Editing a nanobody against a DUF736 protein

The starting design is a 125-residue nanobody set against a mostly strand-built face of a DUF736 domain-containing protein from Alphaproteobacteria.

Target sequence: MTTLGTFIREADSYTGEFESLTFTPGPARIVPLAARSHANAPNYRVYRGTAEVGAAWDKTTRDGRAYLTVQLDDPTFPRAIECRLVEAGDRFQLIWSRDR

Starting nanobody: QVQLQESGGGLVQAGGSLRLSCAASGHTSNIVWMGWFRQAPGKEREFVGAIYWSDGSTSYADSVKDRFTISRDNAKNTVYLEMNNLKPEDTAVYYCAALSFIIDDDGELELSDYWGQGTQVTVSS

The predicted pose of the binder on its target:
Amino acid sequence: MTTLGTFIREADSYTGEFESLTFTPGPARIVPLAARSHANAPNYRVYRGTAEVGAAWDKTTRDGRAYLTVQLDDPTFPRAIECRLVEAGDRFQLIWSRDR
Amino acid sequence: QVQLQESGGGLVQAGGSLRLSCAASGHTSNIVWMGWFRQAPGKEREFVGAIYWSDGSTSYADSVKDRFTISRDNAKNTVYLEMNNLKPEDTAVYYCAALSFIIDDDGELELSDYWGQGTQVTVSS
């Protein structure tokens, strides 16, 4: 289990820093999309600097705790990376888990 | 399935200190964070602080910063809350909480919350 970045909530967005052995560190933003075209469309777009690097979806745990499922992708990745943005107080971490 | 067991609560005079412990058992290999919430009589449960398991970073509610410290023992899957300079306003039931990855019935990875039964902390003036 690895932290890919640390974020804070700013209005409707999440602002932070990517940091990981798997991709270059840099400024990150997770920005809400105004409207969804269909039920499976993402709720957010993910940026590193000005580059779009992924998308995110609103999720809840069984007990109603909000989190995001985040998908990151880049031509240099062998496959898209699925991770989750989770909250503890006012701090959010982007967490990746190697699981089956 | 993660089970959480708190200990260390009790009665203490204002200005005093207490240390709470919370041990996690069961499927503990996928814990994302462990932490503490509290609920005073007539109030909603509020966040106190947490520690992320991957990097050990901590987060605290503003009301307890500089007085409370969260630490962990990775080998025992245990989180601690050291509470110093306690005030009557800190009187509450303190709940241990954990966020963990699980595999659901469909074989998909998801996140689930777990809670302890709570331990009473009473701060007298």
């Amino acid at each position: 289990m690895t932290t890919l970045g640390t974020f804070i909530r700013e209005a409707d967005s999440y602002t932070g820093e990517f940091e990981s052995l798997t991709f270059t560190p840099g400024p990150a933003r997770i920005v809400p999309l105004a409207a969804r075209s269909h039920a499976n469309a993402p709720n957010y777009r993910v940026y590193r600097g000005t580059a779009e690097v992924g998308a995110a979806w609103d999720k809840t745990t069984r007990d109603g705790r909000a989190y995001l499922t985040v998908q990151l992708d880049d031509p240099t990745f062998p496959r898209a990376i699925e991770c989750r943005l989770v909250e503890a107080g006012d701090r959010f971490q982007l967490i990746w888990s190697r699981d089956r | 399935q993660v089970q959480l067991q708190e200990s260390g609560g009790g009665l203490v005079q204002a200005g005093g200190s207490l240390r709470l412990s919370c041990a996690a058992s069961g499927h503990t290999s996928n814990i994302v964070w462990m932490g503490w919430f509290r609920q005073a009589p007539g109030k909603e449960r509020e966040f106190v602080g947490a520690i992320y398991w991957s990097d050990g970073s901590t987060s605290y509610a503003d009301s307890v910063k500089d007085r409370f410290t969260i630490s962990r023992d990775n080998a025992k899957n245990t989180v601690y809350l050291e509470m110093n300079n306690l005030k009557p306003e800190d009187t509450a039931v303190y709940y241990c909480a954990a966020l963990s990855f699980i595999i659901d019935d469909d074989g998909e990875l998801e996140l689930s919350d777990y809670w302890g039964q709570g331990t009473q902390v009473t701060v007298s003036s």

Numbering is sequential along each chain, not by an antibody scheme. In CDR1, W33 hydrogen-bonds to the backbone of target E87. In CDR2, Y52 bonds to the backbone of target V86, A88 and R91, while D55 and S57 bond to target Q93. In CDR3, F101 covers target M1, R84, I95 and S97, L111 rests on target Y67 and R84, and D113 forms a salt bridge with target R65.

All structures and binding effects here are predictions, not measurements, and may be mistaken. Each round edits the baseline, the best nanobody so far.

1. Q: Would you keep or drop I to N at position 31, T to Y at 58 and F to I at 101? A: Drop them; predicted binding suffers. The smaller I101 still meets target M1 and I95 but loses R84 and S97. Positions 31 and 58 have little contact either way. The pose shifts, and the nanobody's V32 leaves target M1 and I95.

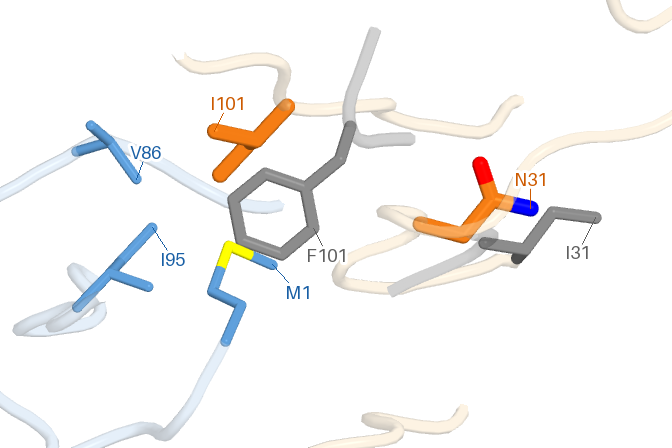
F to I at 101 and I to N at 31 near target M1, V86 and I95, with the old binder laid onto the new pose (old side chains gray, new orange, target blue). Each close-up shows one of several predicted models, with close polar atoms joined by dashes; the discussion ignores those that don't recur across predictions.

2. Q: Is weaker binding predicted with Y to W at position 52, S to N at 57, I to R at 103 and S to T at 112? A: No, better binding is predicted, and this becomes the baseline. W52 trades tyrosine's backbone hydrogen bonds for broad contact with target V86, E87, A88, F92 and Q93. R103, replacing an idle isoleucine, pairs with target D99. N57 loses the bond to target Q93, and T112 is peripheral. The larger ring and salt bridge may both help.

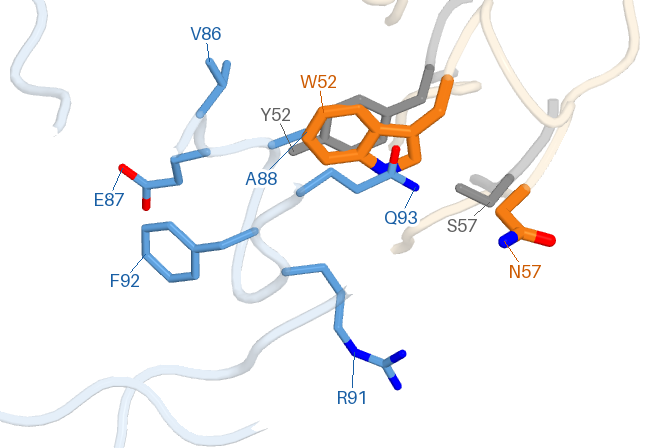
Y to W at 52 and S to N at 57, with target V86, E87, A88, R91, F92 and Q93.

3. Q: Suppose I to P at position 31, L to I at 109 and L to Y at 111 are present. Is this predicted to be a poorer binder? A: Yes, a far poorer one in the model. Y111 adds target V86 to its contacts, but I109 loses the backbone hydrogen bond to target R84, and F101 comes off target R84 and I95. P31 stays marginal. The reshaped CDR3 may seat less well.

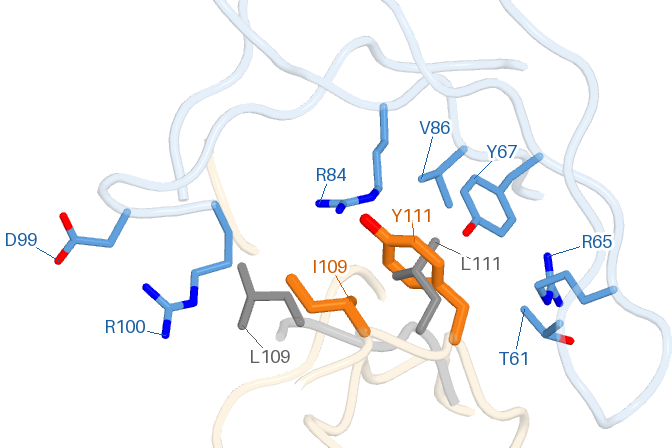
L to Y at 111 and L to I at 109, with target Y67, R84 and V86.

4. Q: Keep or drop S to K at position 54, F to Y at 101, L to F at 109 and D to L at 113? A: Drop them; computed binding declines. K54 loses the hydrogen bond to target T3, F109 the backbone bond to target R84, and L113 the salt bridge to target R65. Y101 bonds to target S97 but leaves R84 and I95. The new hydrogen bonds apparently do not cover these losses.

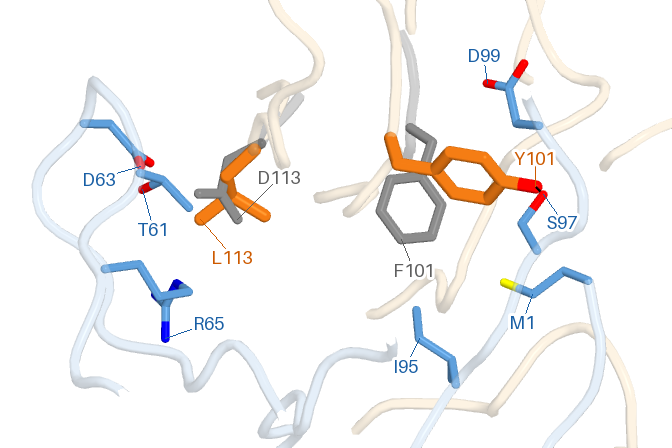
F to Y at 101 and D to L at 113, with target M1, R65, I95 and S97.

5. Q: Is weaker binding expected from D to N at position 55, R to Y at 103 and L to E at 111? A: Yes, far weaker binding is predicted, with no reliable pose to inspect. In the baseline, D55 bonds to target Q93, R103 pairs with target D99, and L111 lies against target Y67 and R84. A charge may suit that last, packed site poorly.

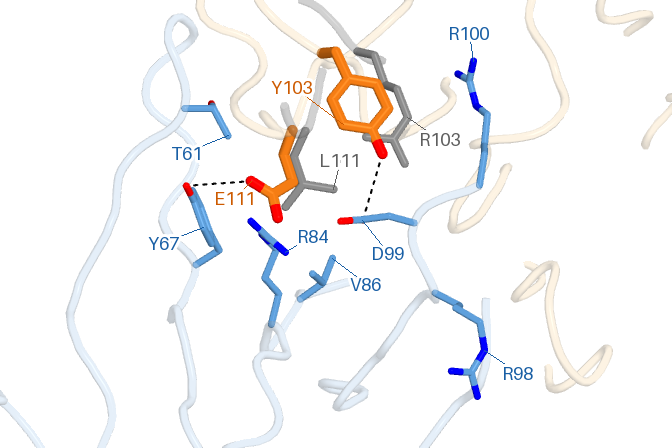
L to E at 111 and R to Y at 103, with target Y67, R84 and D99.

6. Q: Suppose the nanobody carries N to R at position 57, F to L at 101 and R to E at 103. Is it expected to bind less well? A: No, it is predicted to bind better and becomes the baseline. Where asparagine only grazes target Q93, R57 reaches target T6 and forms a salt bridge with E19. L101 keeps target M1 and R84 but not I95, and E103 gives up the pairing with target D99. The new bridge is a plausible cause, though not isolated.

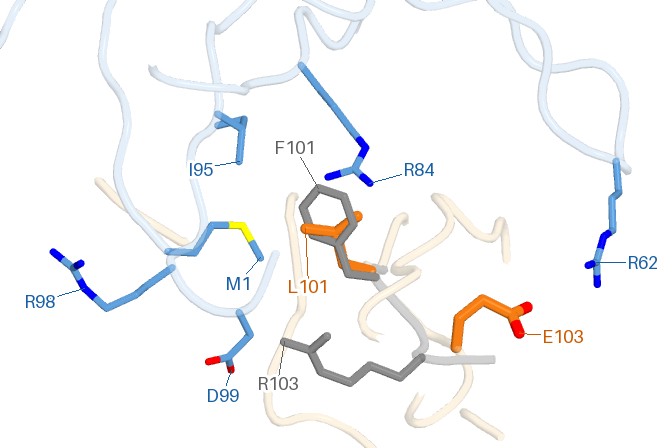
F to L at 101 and R to E at 103, with target M1, R84, I95 and D99.

7. Q: Would you keep V to W at position 32, W to R at 52 and S to Y at 59? A: Drop them; modelled binding suffers badly. R52 pairs with target E19 but abandons V86, E87 and A88, where the bulky W32 now sits. Y59 keeps serine's contacts. The pose shifts and W33 loses its bond to target E87, suggesting the new ring cannot substitute for W52.

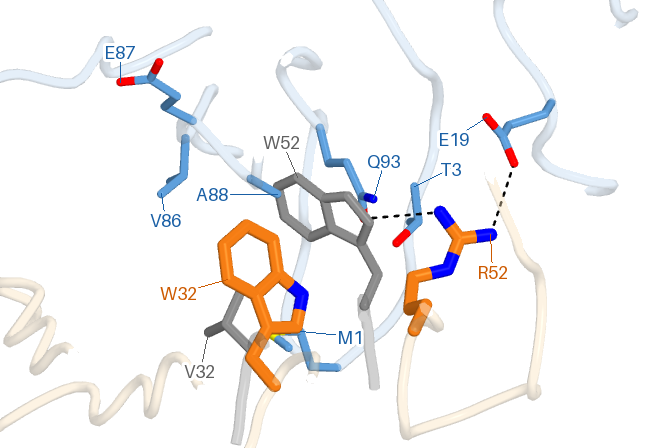
W to R at 52 and V to W at 32, with target E19, V86, E87, A88 and Q93.

8. Q: Is weaker binding predicted with L to W at position 99, L to A at 109 and L to F at 111? A: Yes, much weaker binding is predicted. W99 adds target V86 and F111 adds target T61, while the backbone bond at 109 moves from target R84 to Y67. The larger rings may crowd this patch, but the contacts do not explain so large a decline.

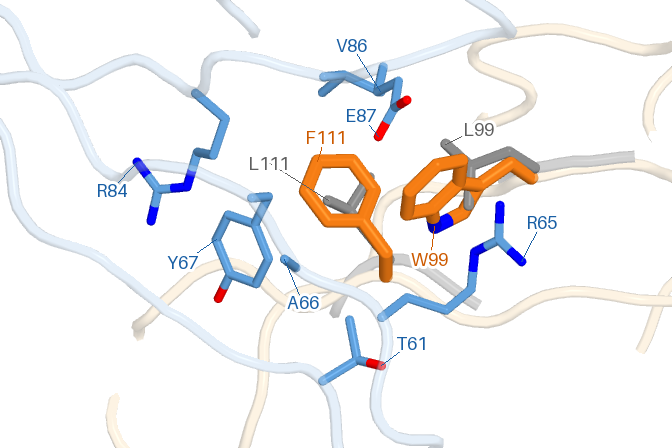
L to F at 111 and L to W at 99, with target T61, R65, Y67, R84 and V86.

9. Q: Suppose D to L at position 55, L to Y at 101 and E to A at 103 are present. Is the modelled binder poorer? A: Yes, far poorer by prediction, and its placement is uncertain. Leucine cannot reproduce D55's hydrogen bond to target Q93, and tyrosine brings a polar tip to the site by target M1 and R84. E103 has no steady contact to lose.

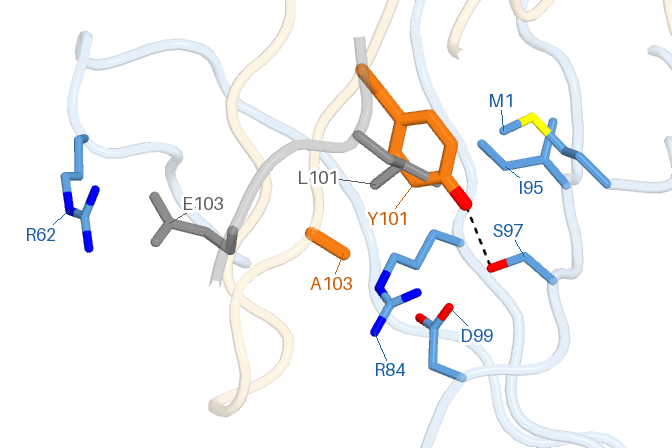
L to Y at 101 and E to A at 103, with target M1, R84 and I95.

10. Q: Keep or drop L to V at position 101, L to Y at 111 and T to V at 112? A: Drop them; predicted binding falls sharply, and no trustworthy pose emerges. T112 has no stable contact, but both leucines lie against target R84. Shortening one and enlarging the other may spoil that fit.

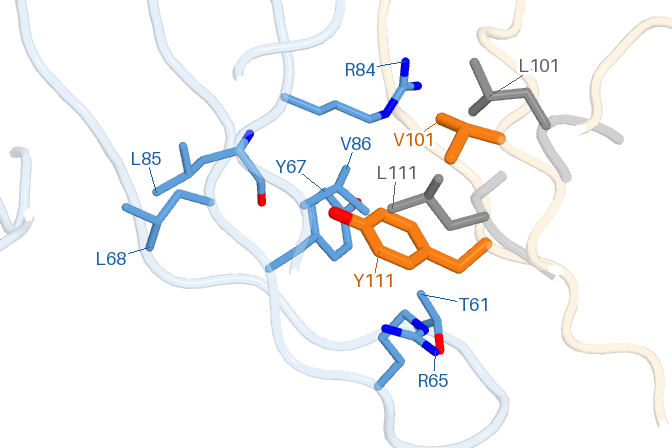
L to Y at 111 and L to V at 101, laid onto the earlier design's pose, with target Y67, R84 and V86.

11. Q: Is weaker binding expected with S to I at position 59, L to I at 101 and G to K at 107? A: No, comparable binding is predicted, and the baseline stays. I59 replaces a hydrogen bond to target A88 with nonpolar contact and still meets R91. I101 keeps target M1 but loses R84, and K107 finds no lasting partner. The changes may be minor or may cancel.

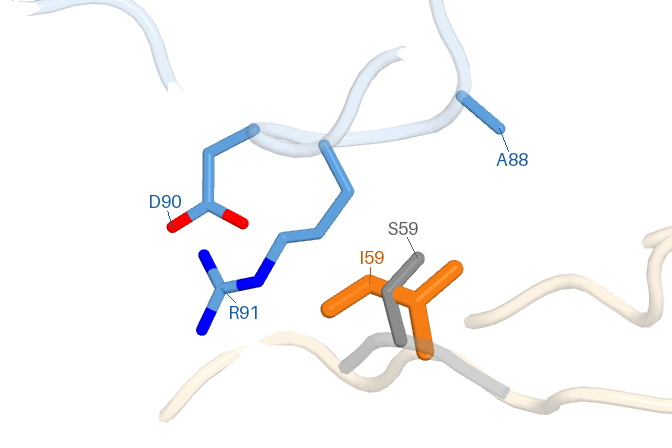
S to I at 59, with target A88, D90 and R91.

12. Q: Suppose we have N to T at position 30, A to S at 50, D to G at 55 and G to S at 107. Is the binder predicted to be poorer? A: Yes, much poorer in the model. Glycine removes D55's repulsion with target E19, but also its bond to Q93. T30 and S50 lose faint contacts, while S107's backbone bonds to target R84. The pose shifts and W33 releases target E87, so D55 may help position the nanobody.

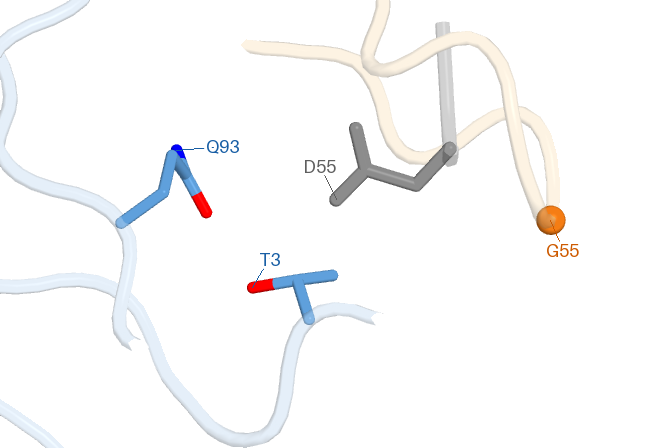
D to G at 55, with target T3 and Q93.

13. Q: Would you keep I to F at position 31, W to S at 52, D to N at 55 and S to Y at 59? A: Drop them; computed binding is far worse. Little S52 bonds to target T3 but cannot cover tryptophan's patch, and N55 lacks the bond to target Q93. F31 stays marginal, and Y59 retains target A88 and R91. The pose moves, probably because CDR2 has lost its grip.

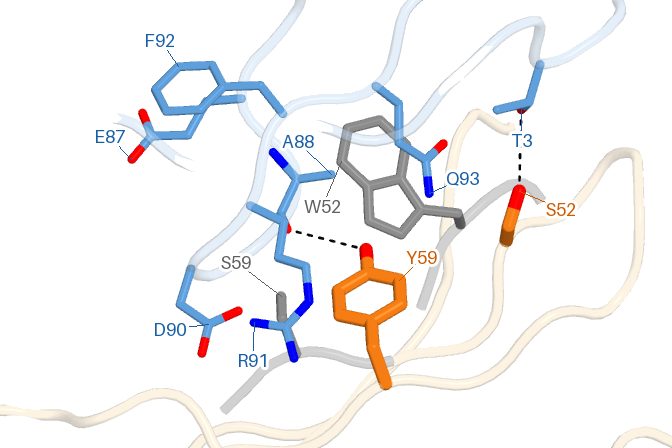
W to S at 52 and S to Y at 59, with target T3, A88, R91 and Q93.

14. Q: Is weaker binding predicted for V to W at position 32, D to N at 55 and L to E at 101? A: Yes, far weaker binding is predicted. E101 withdraws from target M1 and R84, and W32 spreads over them, reaching V86 and I95 too. Charge probably suits this largely nonpolar patch badly. N55 bonds to target T3 and Q93, so keeping the Q93 bond is not sufficient.

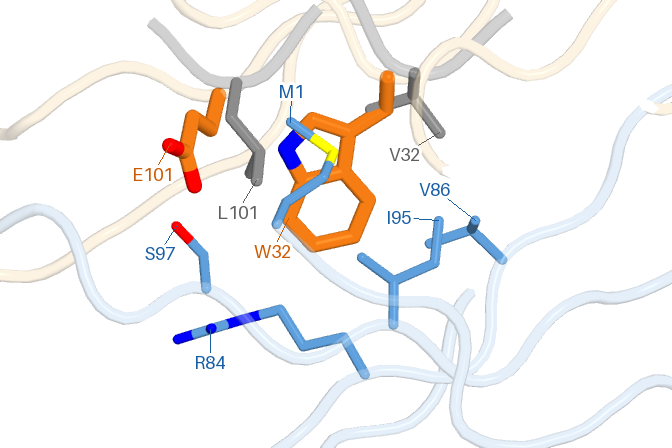
V to W at 32 and L to E at 101, with target M1, R84, V86 and I95.

15. Q: Suppose W to A at position 33, W to L at 52 and L to F at 101 are present. Is the binder expected to be poorer? A: Yes, far poorer by prediction, with no dependable pose. Both tryptophans meet target E87 and A88 in the baseline, and smaller side chains probably leave that stretch uncovered. F101 restores a residue from an earlier baseline, making it a less likely cause.

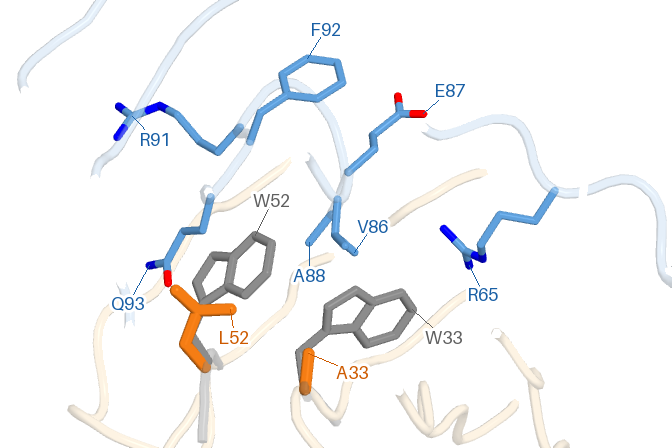
W to L at 52 and W to A at 33, laid onto the earlier design's pose, with target V86, E87, A88 and Q93.

16. Q: Keep or drop N to T at position 30, S to T at 54, L to F at 99 and L to N at 111? A: Drop them; predicted binding weakens. Polar N111 leaves target Y67, R84 and V86 for D63, and L109 loses its backbone bond to target R84. F99 adds target V86, T54 bonds to target Q93 instead of T3, and T30 stays marginal. The lost leucine packing is a likely cost.

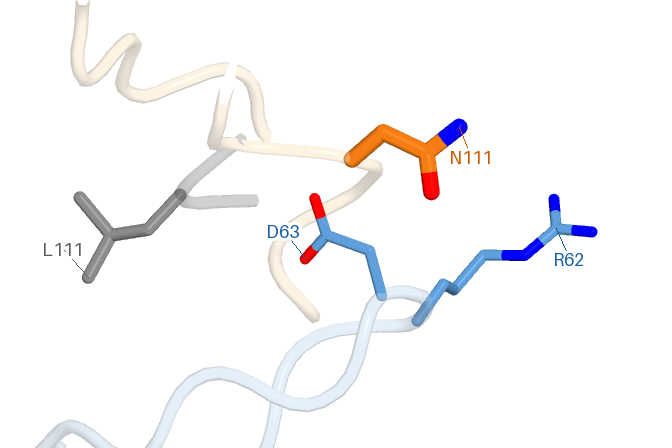
L to N at 111, with target R62 and D63 and the old binder laid onto the new pose.

17. Q: Is weaker binding expected with S to G at position 54, S to P at 59, L to A at 111 and D to N at 113? A: Yes, much weaker binding is predicted. G54 and P59 lose hydrogen bonds to target T3 and A88. A111 reaches only target Y67, and neutral N113 reduces the salt bridge with target R65 to a hydrogen bond. These losses plausibly add up.

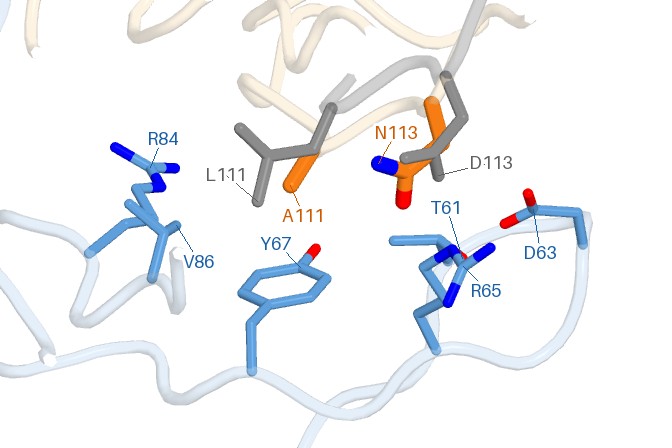
L to A at 111 and D to N at 113, with target R65, Y67, R84 and V86.

18. Q: Suppose I to Q at position 31, L to S at 99 and L to F at 101 are present. Is the binder predicted to be poorer? A: Yes, poorer in the model. F101 regains target I95 and Q31 stays peripheral, but short S99 leaves target R65, and L111 slips off target R84. L99 may help support the neighboring CDR3 contacts.

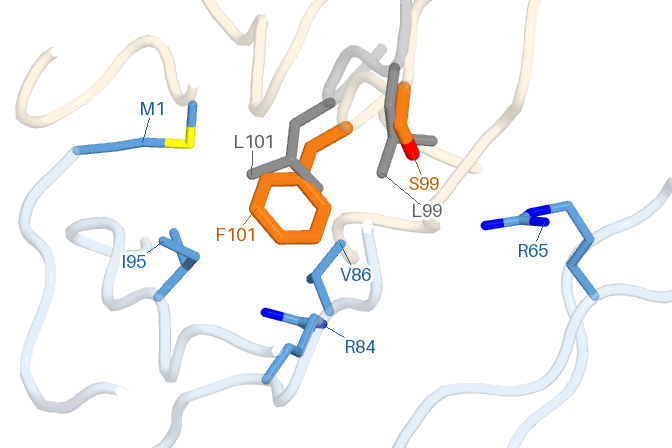
L to F at 101 and L to S at 99, with target M1, R65, R84 and I95.

The best design overall comes from round 6. It carries W52, R57, L101, E103 and T112, has a confidently modelled interface, and is predicted to bind better than the start.

Final nanobody: QVQLQESGGGLVQAGGSLRLSCAASGHTSNIVWMGWFRQAPGKEREFVGAIWWSDGRTSYADSVKDRFTISRDNAKNTVYLEMNNLKPEDTAVYYCAALSLIEDDDGELELTDYWGQGTQVTVSS

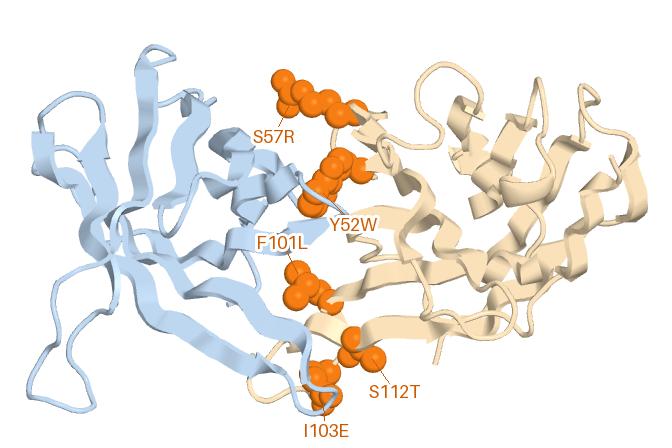
The whole final complex, with the target pale blue, the binder pale orange and side chains that differ from the start as orange spheres.

What does this target want from a binder? Because edits come in groups, each preference is an inference. The predictions favor tryptophans at nanobody positions 33 and 52, covering the stretch around target E87 and A88. They favor leucine at 111 against target Y67, R84 and V86, leucines at 99 and 109, and a nonpolar residue such as leucine at 101 beside target M1. Around this packing, they favor S54 and D55 hydrogen-bonding to target T3 and Q93, R57 pairing with target E19, and D113 pairing with target R65.

The predictions disfavor tryptophan at 32, a charge at 101, and replacing W52, D55 or L111; every variant that replaces one of those three ranks lower. Extra contacts from bulkier side chains do not by themselves signal better predicted binding.